# Mutating an antibody against an actinomycete carrier domain

The target is a carrier domain-containing protein from Actinomycetes, possibly just one domain of it.

Target sequence: MMAIERLCELPPAERRAGLEDLVVAEFKTTLMMADDEDLPFDMSYFELGFTSLGITEVKERLETQLGRSVSTNVLFNSPTMERLIAYLADEVLADIFGSMPVDERDTSP

Starting antibody Fv: VH: QVQLVQSGAEVKKPGASVKVSCKASGYTFTDYDLHWVRQAPGQGLEWMGYIDPLLGTAKYNEKFRGKATMTSDTSASTAYMELSSLRSDDTAVYYCARETTRPQIFDYWGQGTTVTVSS VL: DIVMTQSPSTLSASVGDRVTITCKASQDIGTLLAWYQQKPGKAPKLLISDASSLESGVPSRFSGSGSGTEFTLTISSLQPDDFATYFCQQRFNLPTTFGQGTKLEIK

Folding the sequences together gives this model.
């Protein structure tokens, strides 16, 4: 099952967390981290020892999982998990993370 | 001001190879992937793959794996596509196109390169 | 692969006419559809992204609509510059695929 299909099966409110888990898993695989190790979302992954080869591997795995191209420019110029996840949600997967309906926003606290 | 300028038309015999170039200007070459799209005579558009000029890596439509080889030269701001073992059904116009950060949106296109394969 | 089917294949119209071109996807693609214009001997030009988002510099007489599997491109008042072939494109999944085209001809 493609990751997009799995994300679409989640309730809309849970999709962001599902995307975060996907991205974290791909980065941990590349750095050979244990599942329970912390991967900071707001630190540059280049400061964590991530290399150009590692970026290629993450890009390729994300593209395979999502069935869509992922911008290398974003990976380099926005080199944090937080910014990458926002890019994926807002631009790559906008169709499943699009604008919240106005009525839903109006009823939120 | 963004411009993609492709190499000129080619006439080839079956079994030959051809290398098409696409020179980019007006933007930072490594910021965007360059895609290749073909259009056979009287036909629609068919996506072939892309070159990532920052990483130097390519991704191919499986239909063209082994037929097409996509590369780039960052110092020349130029992408290349080589077609091998040409057949008459490889006759087409070949376009390069720049992808935005949104997947598969192509905002600028080269003028096209006609490749004719005839015996 | 996702198959994109356009209709009609050829459309004859006069300057000032309102024209509509339809594109159908073989599966639900949400709003991830683009429209391109191609004049003879020229490269395609992006008109509309994400089903309905008009690209900068494209005349406001062009509009797009639809979601899921069925999409339309509309030209509200046809101008001489609009006679061309129009392609839809799905960007939902790689390989990205195009419709076979609709040739808009002068009547």
């Amino acid at each position: 099952m493609m990751a997009i299909e799995r994300l679409c099966e989640l309730p809309p409110a849970e999709r962001r967390a599902g995307l975060e888990d996907l991205v974290v898993a791909e980065f941990k695989t590349t750095l050979m981290m244990a599942d329970d190790e912390d991967l900071p979302f707001d630190m540059s992954y280049f400061e964590l020892g991530f290399t150009s080869l590692g970026i290629t591997e993450v890009k390729e795995r994300l593209e395979t999982q999502l069935g869509r191209s992922v911008s290398t420019n974003v990976l380099f110029n926005s080199p944090t998990m937080e910014r990458l996840i926002a890019y994926l949600a807002d631009e790559v997967l906008a169709d499943i993370f699009g604008s919240m309906p106005v009525d839903e926003r109006d009823t939120s606290p | 001001q963004v411009q993609l300028v492709q190499s000129g038309a080619e006439v080839k015999k079956p079994g030959a190879s051809v290398k098409v170039s696409c020179k980019a200007s007006g933007y930072t070459f490594t910021d965007y992937d360059l895609h290749w799209v073909r259009q056979a005579p009287g036909q629609g558009l068919e996506w072939m793959g892309y070159i990532d000029p920052l990483l130097g890596t390519a991704k191919y439509n499986e239909k063209f794996r082994g037929k097409a080889t996509m590369t780039s030269d960052t110092s020349a701001s130029t992408a290349y596509m080589e077609l091998s073992s040409l057949r008459s059904d490889d006759t087409a116009v070949y376009y390069c196109a720049r992808e935005t950060t949104r997947p598969q949106i192509f905002d600028y296109w080269g003028q096209g390169t006609t490749v004719t394969v005839s015996s | 692969d996702i198959v994109m089917t356009q209709s009609p294949s050829t459309l004859s119209a006069s300057v000032g006419d309102r024209v509509t071109i339809t594109c159908k996807a073989s599966q639900d693609i949400g709003t991830l559809l683009a429209w391109y214009q191609q004049k003879p001997g020229k490269a395609p030009k992006l008109l509309i992204s994400d089903a309905s988002s008009l690209e900068s510099g494209v005349p406001s007489r062009f509009s797009g609509s639809g979601s899921g599997t069925e999409f339309t491109l509309t030209i509200s008042s046809l101008q001489p510059d609009d006679f061309a072939t129009y392609f839809c494109q799905q960007r939902f999944n790689l390989p990205t695929t195009f419709g076979q085209g609709t040739k808009l001809e002068i009547k």

The site includes a loop around Gly67, Arg68 and Ser69, along with helices bearing Ile4, Lys59, Phe76 and Asp95. Antibody residues carry H: (heavy chain) or L: (light chain) and are numbered sequentially along each chain; target residues have no prefix. Every structure and binding effect here comes from computation, not measurement. Each round mutates the baseline, the best design so far.

## Round 1

H:threonine 101 goes to leucine and L:asparagine 93 to arginine. The threonine touches Ser71 and hydrogen-bonds to Glu91 and, through its backbone, Tyr87; the asparagine grazes Ile4, Leu66 and Gly67.

The mutant is predicted to bind more tightly and becomes the baseline. H:Leu101 keeps only the Tyr87 bond, while L:Arg93 reaches Met2. That contact may help, but neither mutation can be credited alone.

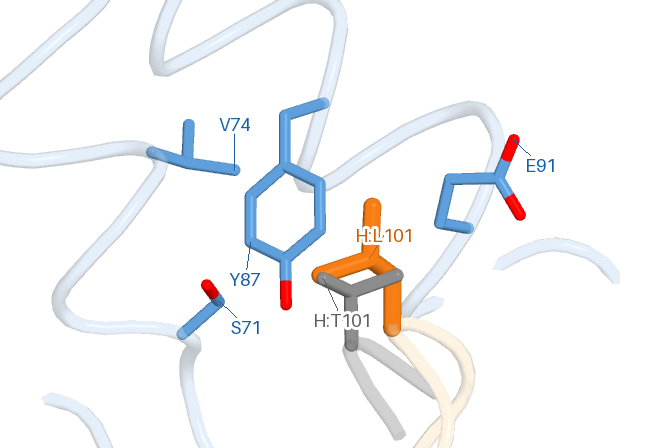
H:threonine 101 (gray) to leucine (orange), with target residues Ser71, Tyr87 and Glu91 (blue). The close-ups each come from a single predicted structure, whose polar contacts are dashed; some don't hold up in repeat predictions, and the text doesn't count them.

## Round 2

L:serine 53, which has no lasting contact, changes to isoleucine, and L:arginine 93, against Met2, to leucine.

Predicted binding is about the same, so the baseline stays. L:Ile53 brushes Met100 and L:Leu93 rests on Gly67, perhaps trading one modest contact for another.

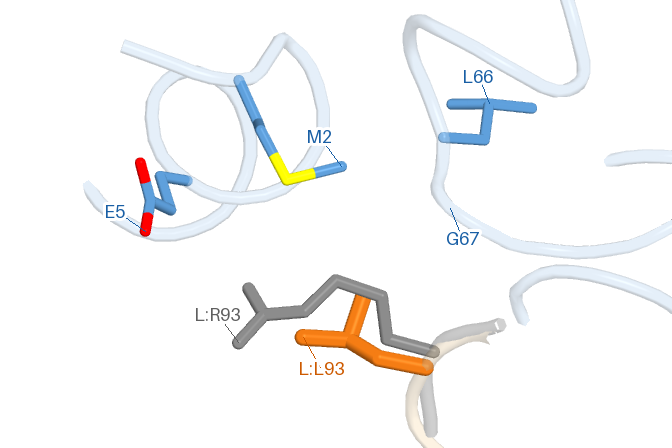
L:arginine 93 to leucine, with Met2 and Gly67.

## Round 3

The mutations are L:phenylalanine 92 to tyrosine and L:leucine 94 to isoleucine. Their backbones hydrogen-bond to Arg68 and Gly67 respectively, and the leucine leans on Arg68.

This is a far poorer predicted binder. Both bonds survive, but H:Asp33 and H:Tyr50 lose Lys59. Isoleucine branches close to the backbone and may fit this loop poorly.

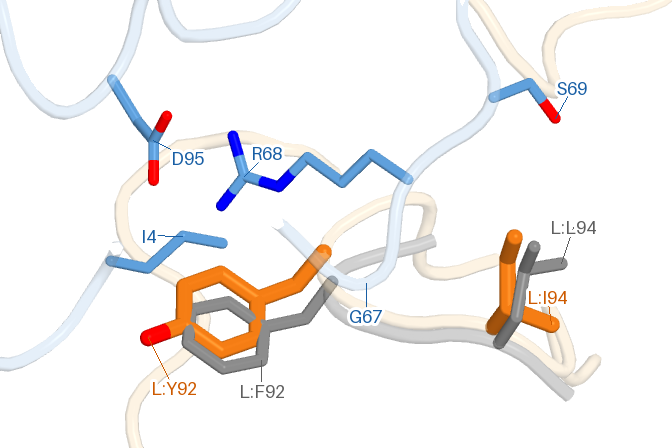
L:phenylalanine 92 to tyrosine and L:leucine 94 to isoleucine, with Gly67 and Arg68.

## Round 4

L:glycine 30, without a steady partner, goes to phenylalanine, and L:arginine 91, which skims Arg68, to tyrosine.

The design is predicted to bind far more weakly. No reliable bound arrangement emerges, so contacts cannot explain the loss.

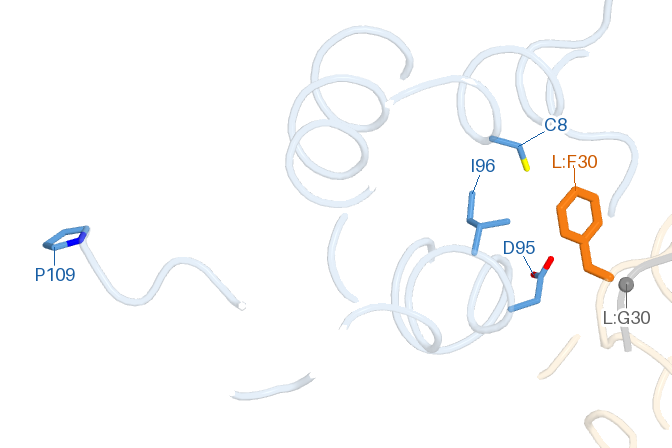
L:glycine 30 to phenylalanine, with Cys8 and Asp95.

## Round 5

H:glutamine 104, hydrogen-bonded to Ser69, changes to asparagine. L:leucine 94, against Gly67 and Arg68, changes to tyrosine.

A much poorer predicted binder results, and its placement is uncertain. A shorter amide might miss Ser69, or the ring might crowd the loop.

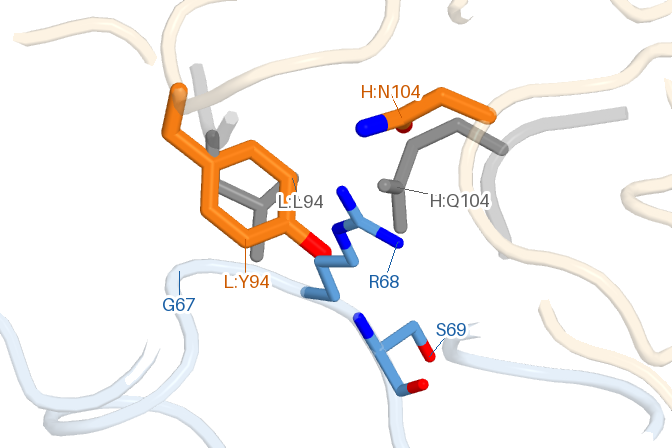
L:leucine 94 to tyrosine and H:glutamine 104 to asparagine, with Gly67, Arg68 and Ser69.

## Round 6

L:phenylalanine 92, whose backbone bonds to Arg68, goes to aspartate, and L:arginine 93, on Met2, to leucine.

The mutant is predicted to bind far more weakly and has no dependable modelled complex. Since round 2 tolerates L:Leu93, suspicion falls on replacing the ring with a small acid.

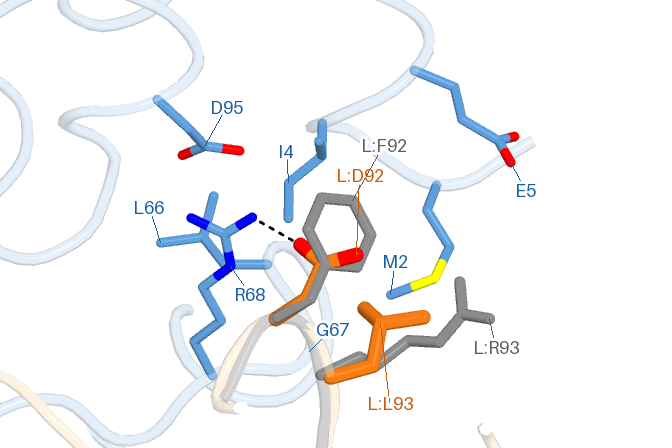
L:phenylalanine 92 to aspartate and L:arginine 93 to leucine, with Met2, Glu5 and Arg68.

## Round 7

H:aspartate 31, hydrogen-bonded to Asn73, changes to valine. H:lysine 59, salt-bridged to Glu63, changes to tyrosine.

Together they make a poorer predicted binder. H:Val31 rests against Asn73, H:Tyr59 hardly reaches Glu63, and H:Asp33 and H:Tyr50 lose the target's Lys59. Giving up polar pairings with Asn73 and Glu63 is a plausible cost.

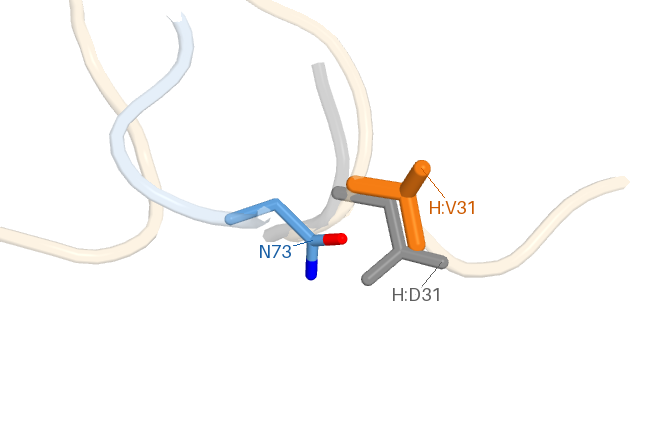
H:aspartate 31 to valine, with Asn73.

## Round 8

H:arginine 102, lying against Glu91, goes to tyrosine, and the unengaged L:glycine 30 to arginine.

This design is predicted to bind much more weakly. H:Tyr102 still touches Glu91; L:Arg30 salt-bridges to Asp95 but approaches Arg15. Repulsion there, or lost positive charge beside Glu91, may outweigh the bridge.

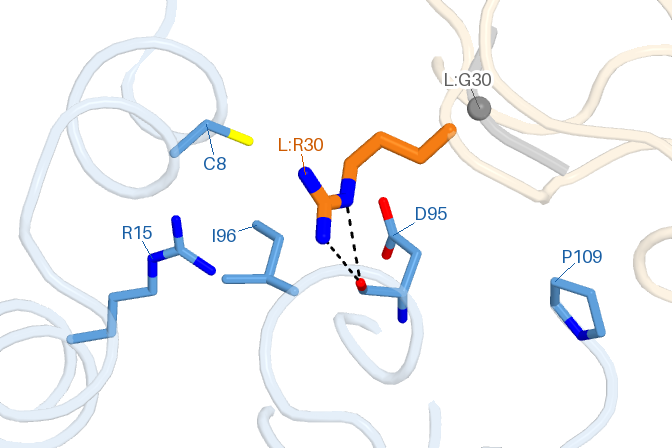
L:glycine 30 to arginine, with Arg15 and Asp95.

## Round 9

H:leucine 54, touching Thr72 and Phe76, changes to methionine, and L:leucine 32, touching Asp95, to alanine.

The result is a better predicted binder, and both mutations join the baseline. H:Met54 meets Thr72 and Asn73, while L:Ala32 keeps Asp95. A flexible methionine or smaller alanine may let the interface resettle: H:Tyr50 shifts to Ser69 and H:Leu55 gains Lys59. The H:Asp33 salt bridge to Lys59 disappears here too, so it seems dispensable.

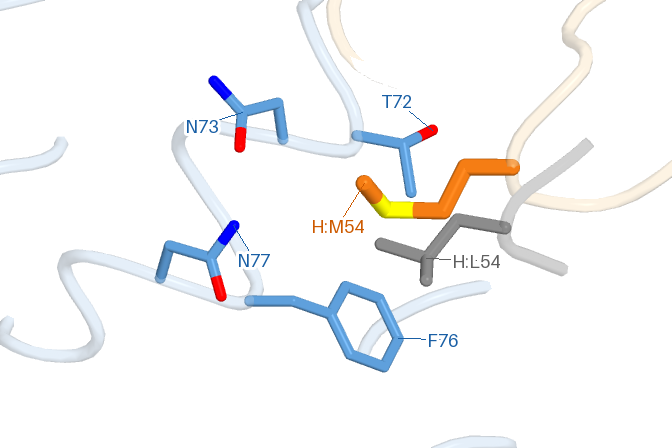
H:leucine 54 to methionine, with Thr72, Asn73 and Phe76.

## Round 10

H:tyrosine 50, against Ser69, goes to phenylalanine. L:leucine 94, paired backbone to backbone with Gly67, goes to glutamate.

The mutant is predicted to bind far more weakly. H:Phe50 only grazes Ser69. L:Glu94 leaves Gly67 and hydrogen-bonds to Ser69, while H:Glu99 and H:Gln104 lose their bonds to it, suggesting a disrupted polar network.

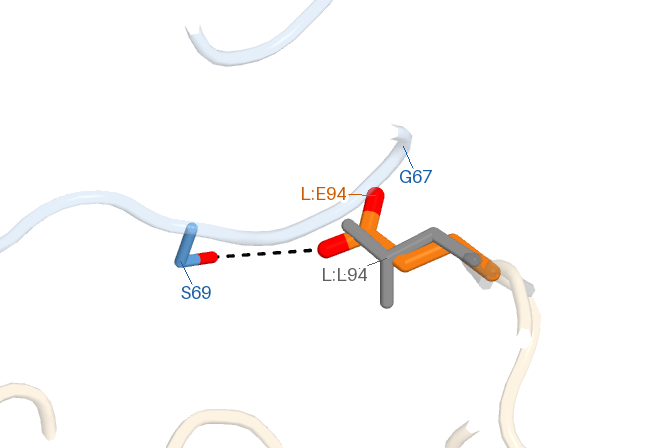
L:leucine 94 to glutamate, with Gly67 and Ser69.

## Round 11

L:glutamine 27, which brushes Glu5, changes to asparagine, and L:phenylalanine 92 to threonine. The phenylalanine now covers Ile4 and Glu5 besides bonding to Arg68.

This is a poorer predicted binder. L:Asn27 holds no steady contact; L:Thr92 adds hydrogen bonding to Arg68 but leaves Ile4 and Glu5. The added bonding apparently cannot replace the ring's packing.

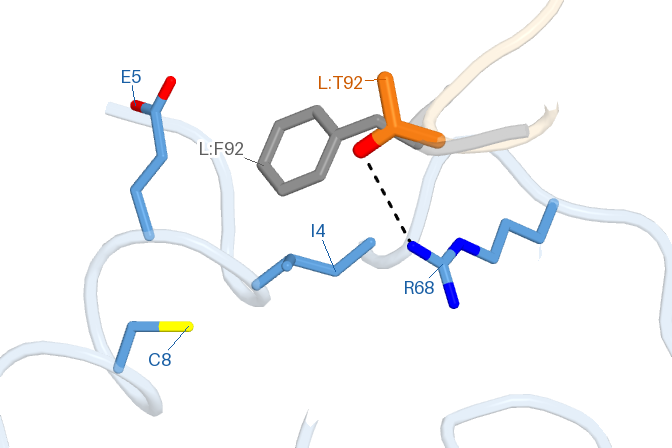
L:phenylalanine 92 to threonine, with Ile4, Glu5 and Arg68.

## Round 12

L:glycine 30, still without a partner, goes to leucine. L:phenylalanine 92, contacting Ile4, Glu5 and Arg68, goes to tyrosine.

Predicted to bind more tightly, this design becomes the baseline. L:Leu30 settles against Cys8 and Asp95, plausibly filling space without adding charge, and L:Tyr92 retains Ile4 and Arg68. Elsewhere H:Met54 gains Phe76, and L:Arg91 trades its Arg68 and Asp95 bonds for the Glu91 backbone. Tyrosine's acceptance here points to L:Ile94 as the likelier problem in round 3.

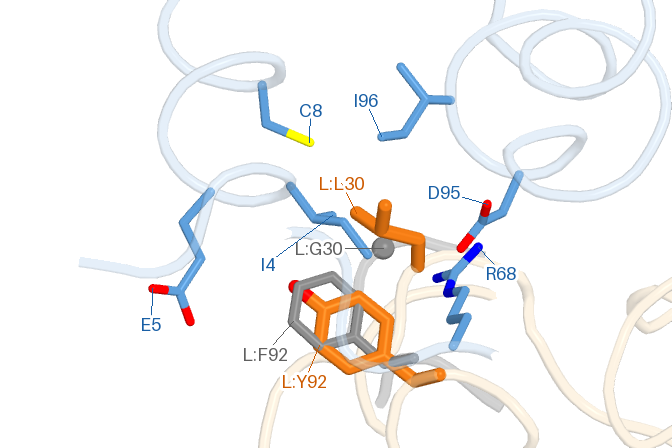
L:glycine 30 to leucine and L:phenylalanine 92 to tyrosine, with Ile4, Cys8, Arg68 and Asp95.

## Round 13

H:methionine 54, spanning Thr72, Asn73 and Phe76, changes to tyrosine, and L:isoleucine 29, just reaching Asp95, to asparagine.

Predicted binding is essentially unchanged, and the baseline stands. H:Tyr54 keeps Thr72 and Phe76, apparently enough to stand in for methionine, while L:Asn29 remains peripheral.

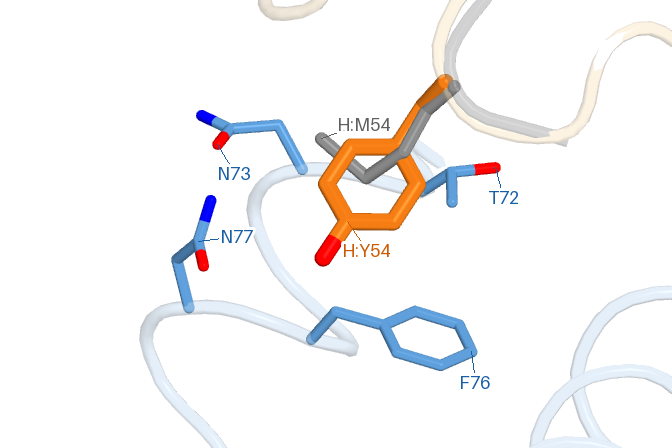
H:methionine 54 to tyrosine, with Thr72, Asn73 and Phe76.

## Round 14

L:leucine 30, on Cys8 and Asp95, goes to lysine. L:tyrosine 92, on Ile4 and bonded to Arg68, goes to valine.

The pair gives a far poorer predicted binder. L:Lys30 keeps leucine's partners, and L:Val92 keeps the backbone bond but loses Ile4. Valine may be too short, though the added charge could also hurt.

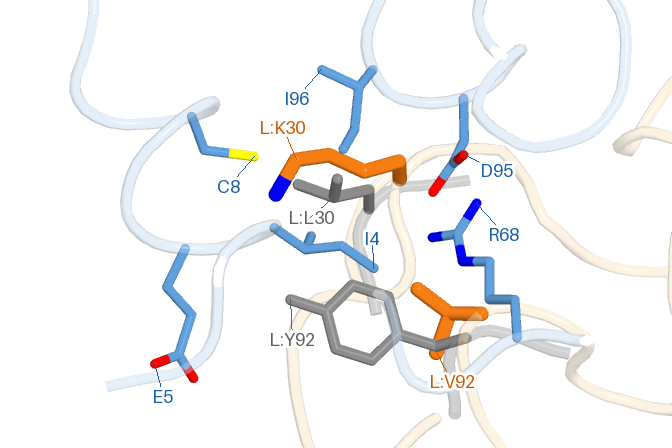
L:leucine 30 to lysine and L:tyrosine 92 to valine, with Ile4, Cys8 and Asp95.

## Round 15

H:leucine 101, whose backbone bonds to Tyr87, changes to isoleucine. L:tyrosine 92, contacting Ile4 and Arg68, changes to glutamine.

The design is predicted to bind much more weakly. H:Ile101 touches Tyr87 and Glu91 without that bond; L:Gln92 hydrogen-bonds to Arg68 but abandons Ile4. Either loss could be responsible.

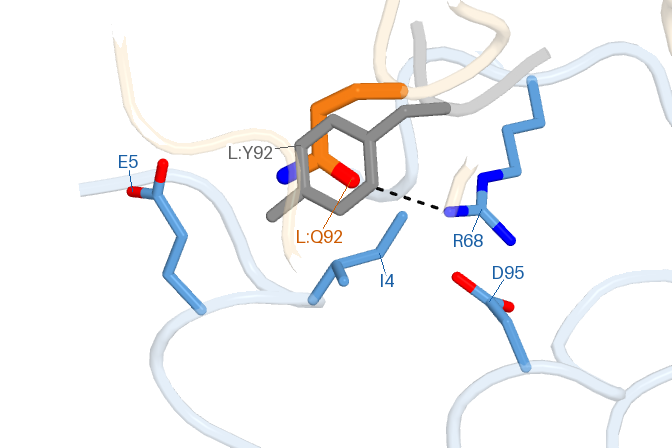
L:tyrosine 92 to glutamine, with Ile4 and Arg68.

## Round 16

H:methionine 54, against Thr72, Asn73 and Phe76, and L:alanine 32, against Asp95, both go to histidine.

This is a much poorer predicted binder. Its position on the target cannot be trusted, leaving the cause open.

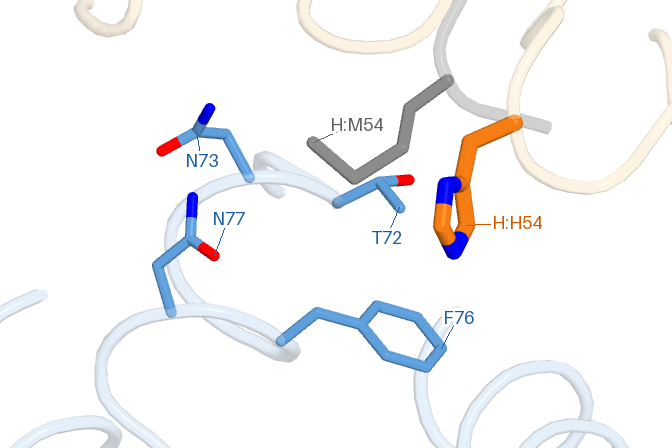
H:methionine 54 to histidine, with Thr72, Asn73 and Phe76.

## Round 17

H:proline 103, nestled among Arg68, Ser69 and Val92, changes to glycine. L:tyrosine 92, contacting Ile4 and Arg68, changes to asparagine.

The mutant is predicted to bind far more weakly. H:Gly103 merely skims Ser69, and L:Asn92 hydrogen-bonds to Arg68 without reaching Ile4. Lost packing probably matters, and glycine may also loosen the antibody loop.

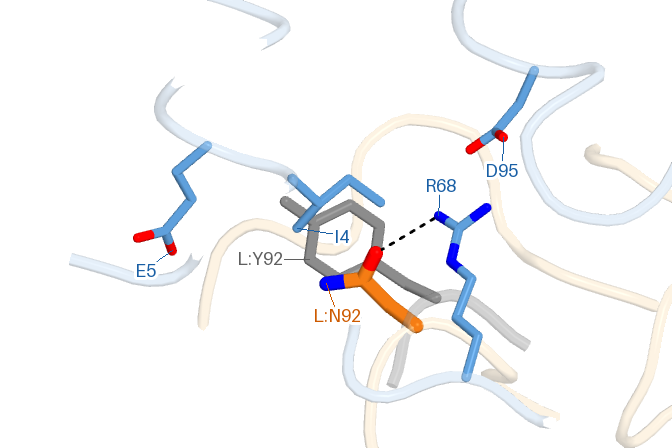
L:tyrosine 92 to asparagine, with Ile4 and Arg68.

## The final design

The round 12 design is the best overall and a far better predicted binder than the start, with a confidently modelled interface. It carries H:Met54, H:Leu101, L:Leu30, L:Ala32, L:Tyr92 and L:Arg93.

Final sequence: VH: QVQLVQSGAEVKKPGASVKVSCKASGYTFTDYDLHWVRQAPGQGLEWMGYIDPMLGTAKYNEKFRGKATMTSDTSASTAYMELSSLRSDDTAVYYCARETLRPQIFDYWGQGTTVTVSS VL: DIVMTQSPSTLSASVGDRVTITCKASQDILTALAWYQQKPGKAPKLLISDASSLESGVPSRFSGSGSGTEFTLTISSLQPDDFATYFCQQRYRLPTTFGQGTKLEIK

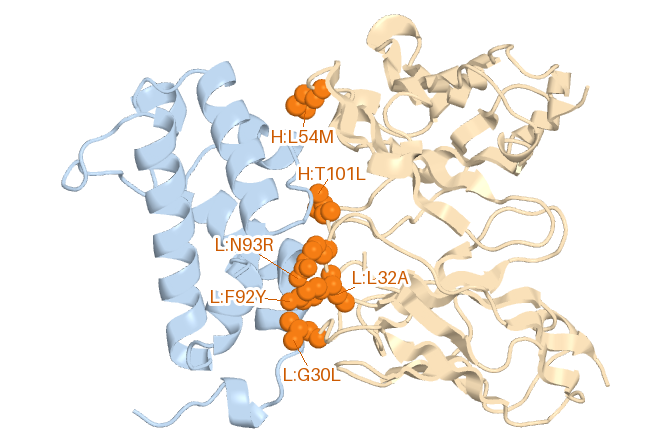
The final complex, with the target pale blue, the antibody pale orange and changed side chains as orange spheres.

## What this target wants

Because mutations come in pairs, preferences at single positions are inferences. At the target's loop, the predictions favor H:Glu99 and H:Gln104 hydrogen-bonding to Ser69, H:Tyr50 and H:Pro103 packing alongside, and L:Leu94 holding Gly67 and Arg68.

On the helices, they favor an aromatic ring at L:92 against Ile4, leucine at L:30 against Cys8 and Asp95, and a small residue at L:32. Methionine or tyrosine suits H:54 over Thr72 and Phe76, while H:Leu101 keeps a backbone bond to Tyr87 and H:Arg102 lies against Glu91.

The predictions disfavor designs that remove the ring at L:92, replace L:Leu94, or put positive charge at L:30. Here a new hydrogen bond or salt bridge is no guarantee of tighter predicted binding, especially when it costs packing or disturbs the network around Ser69.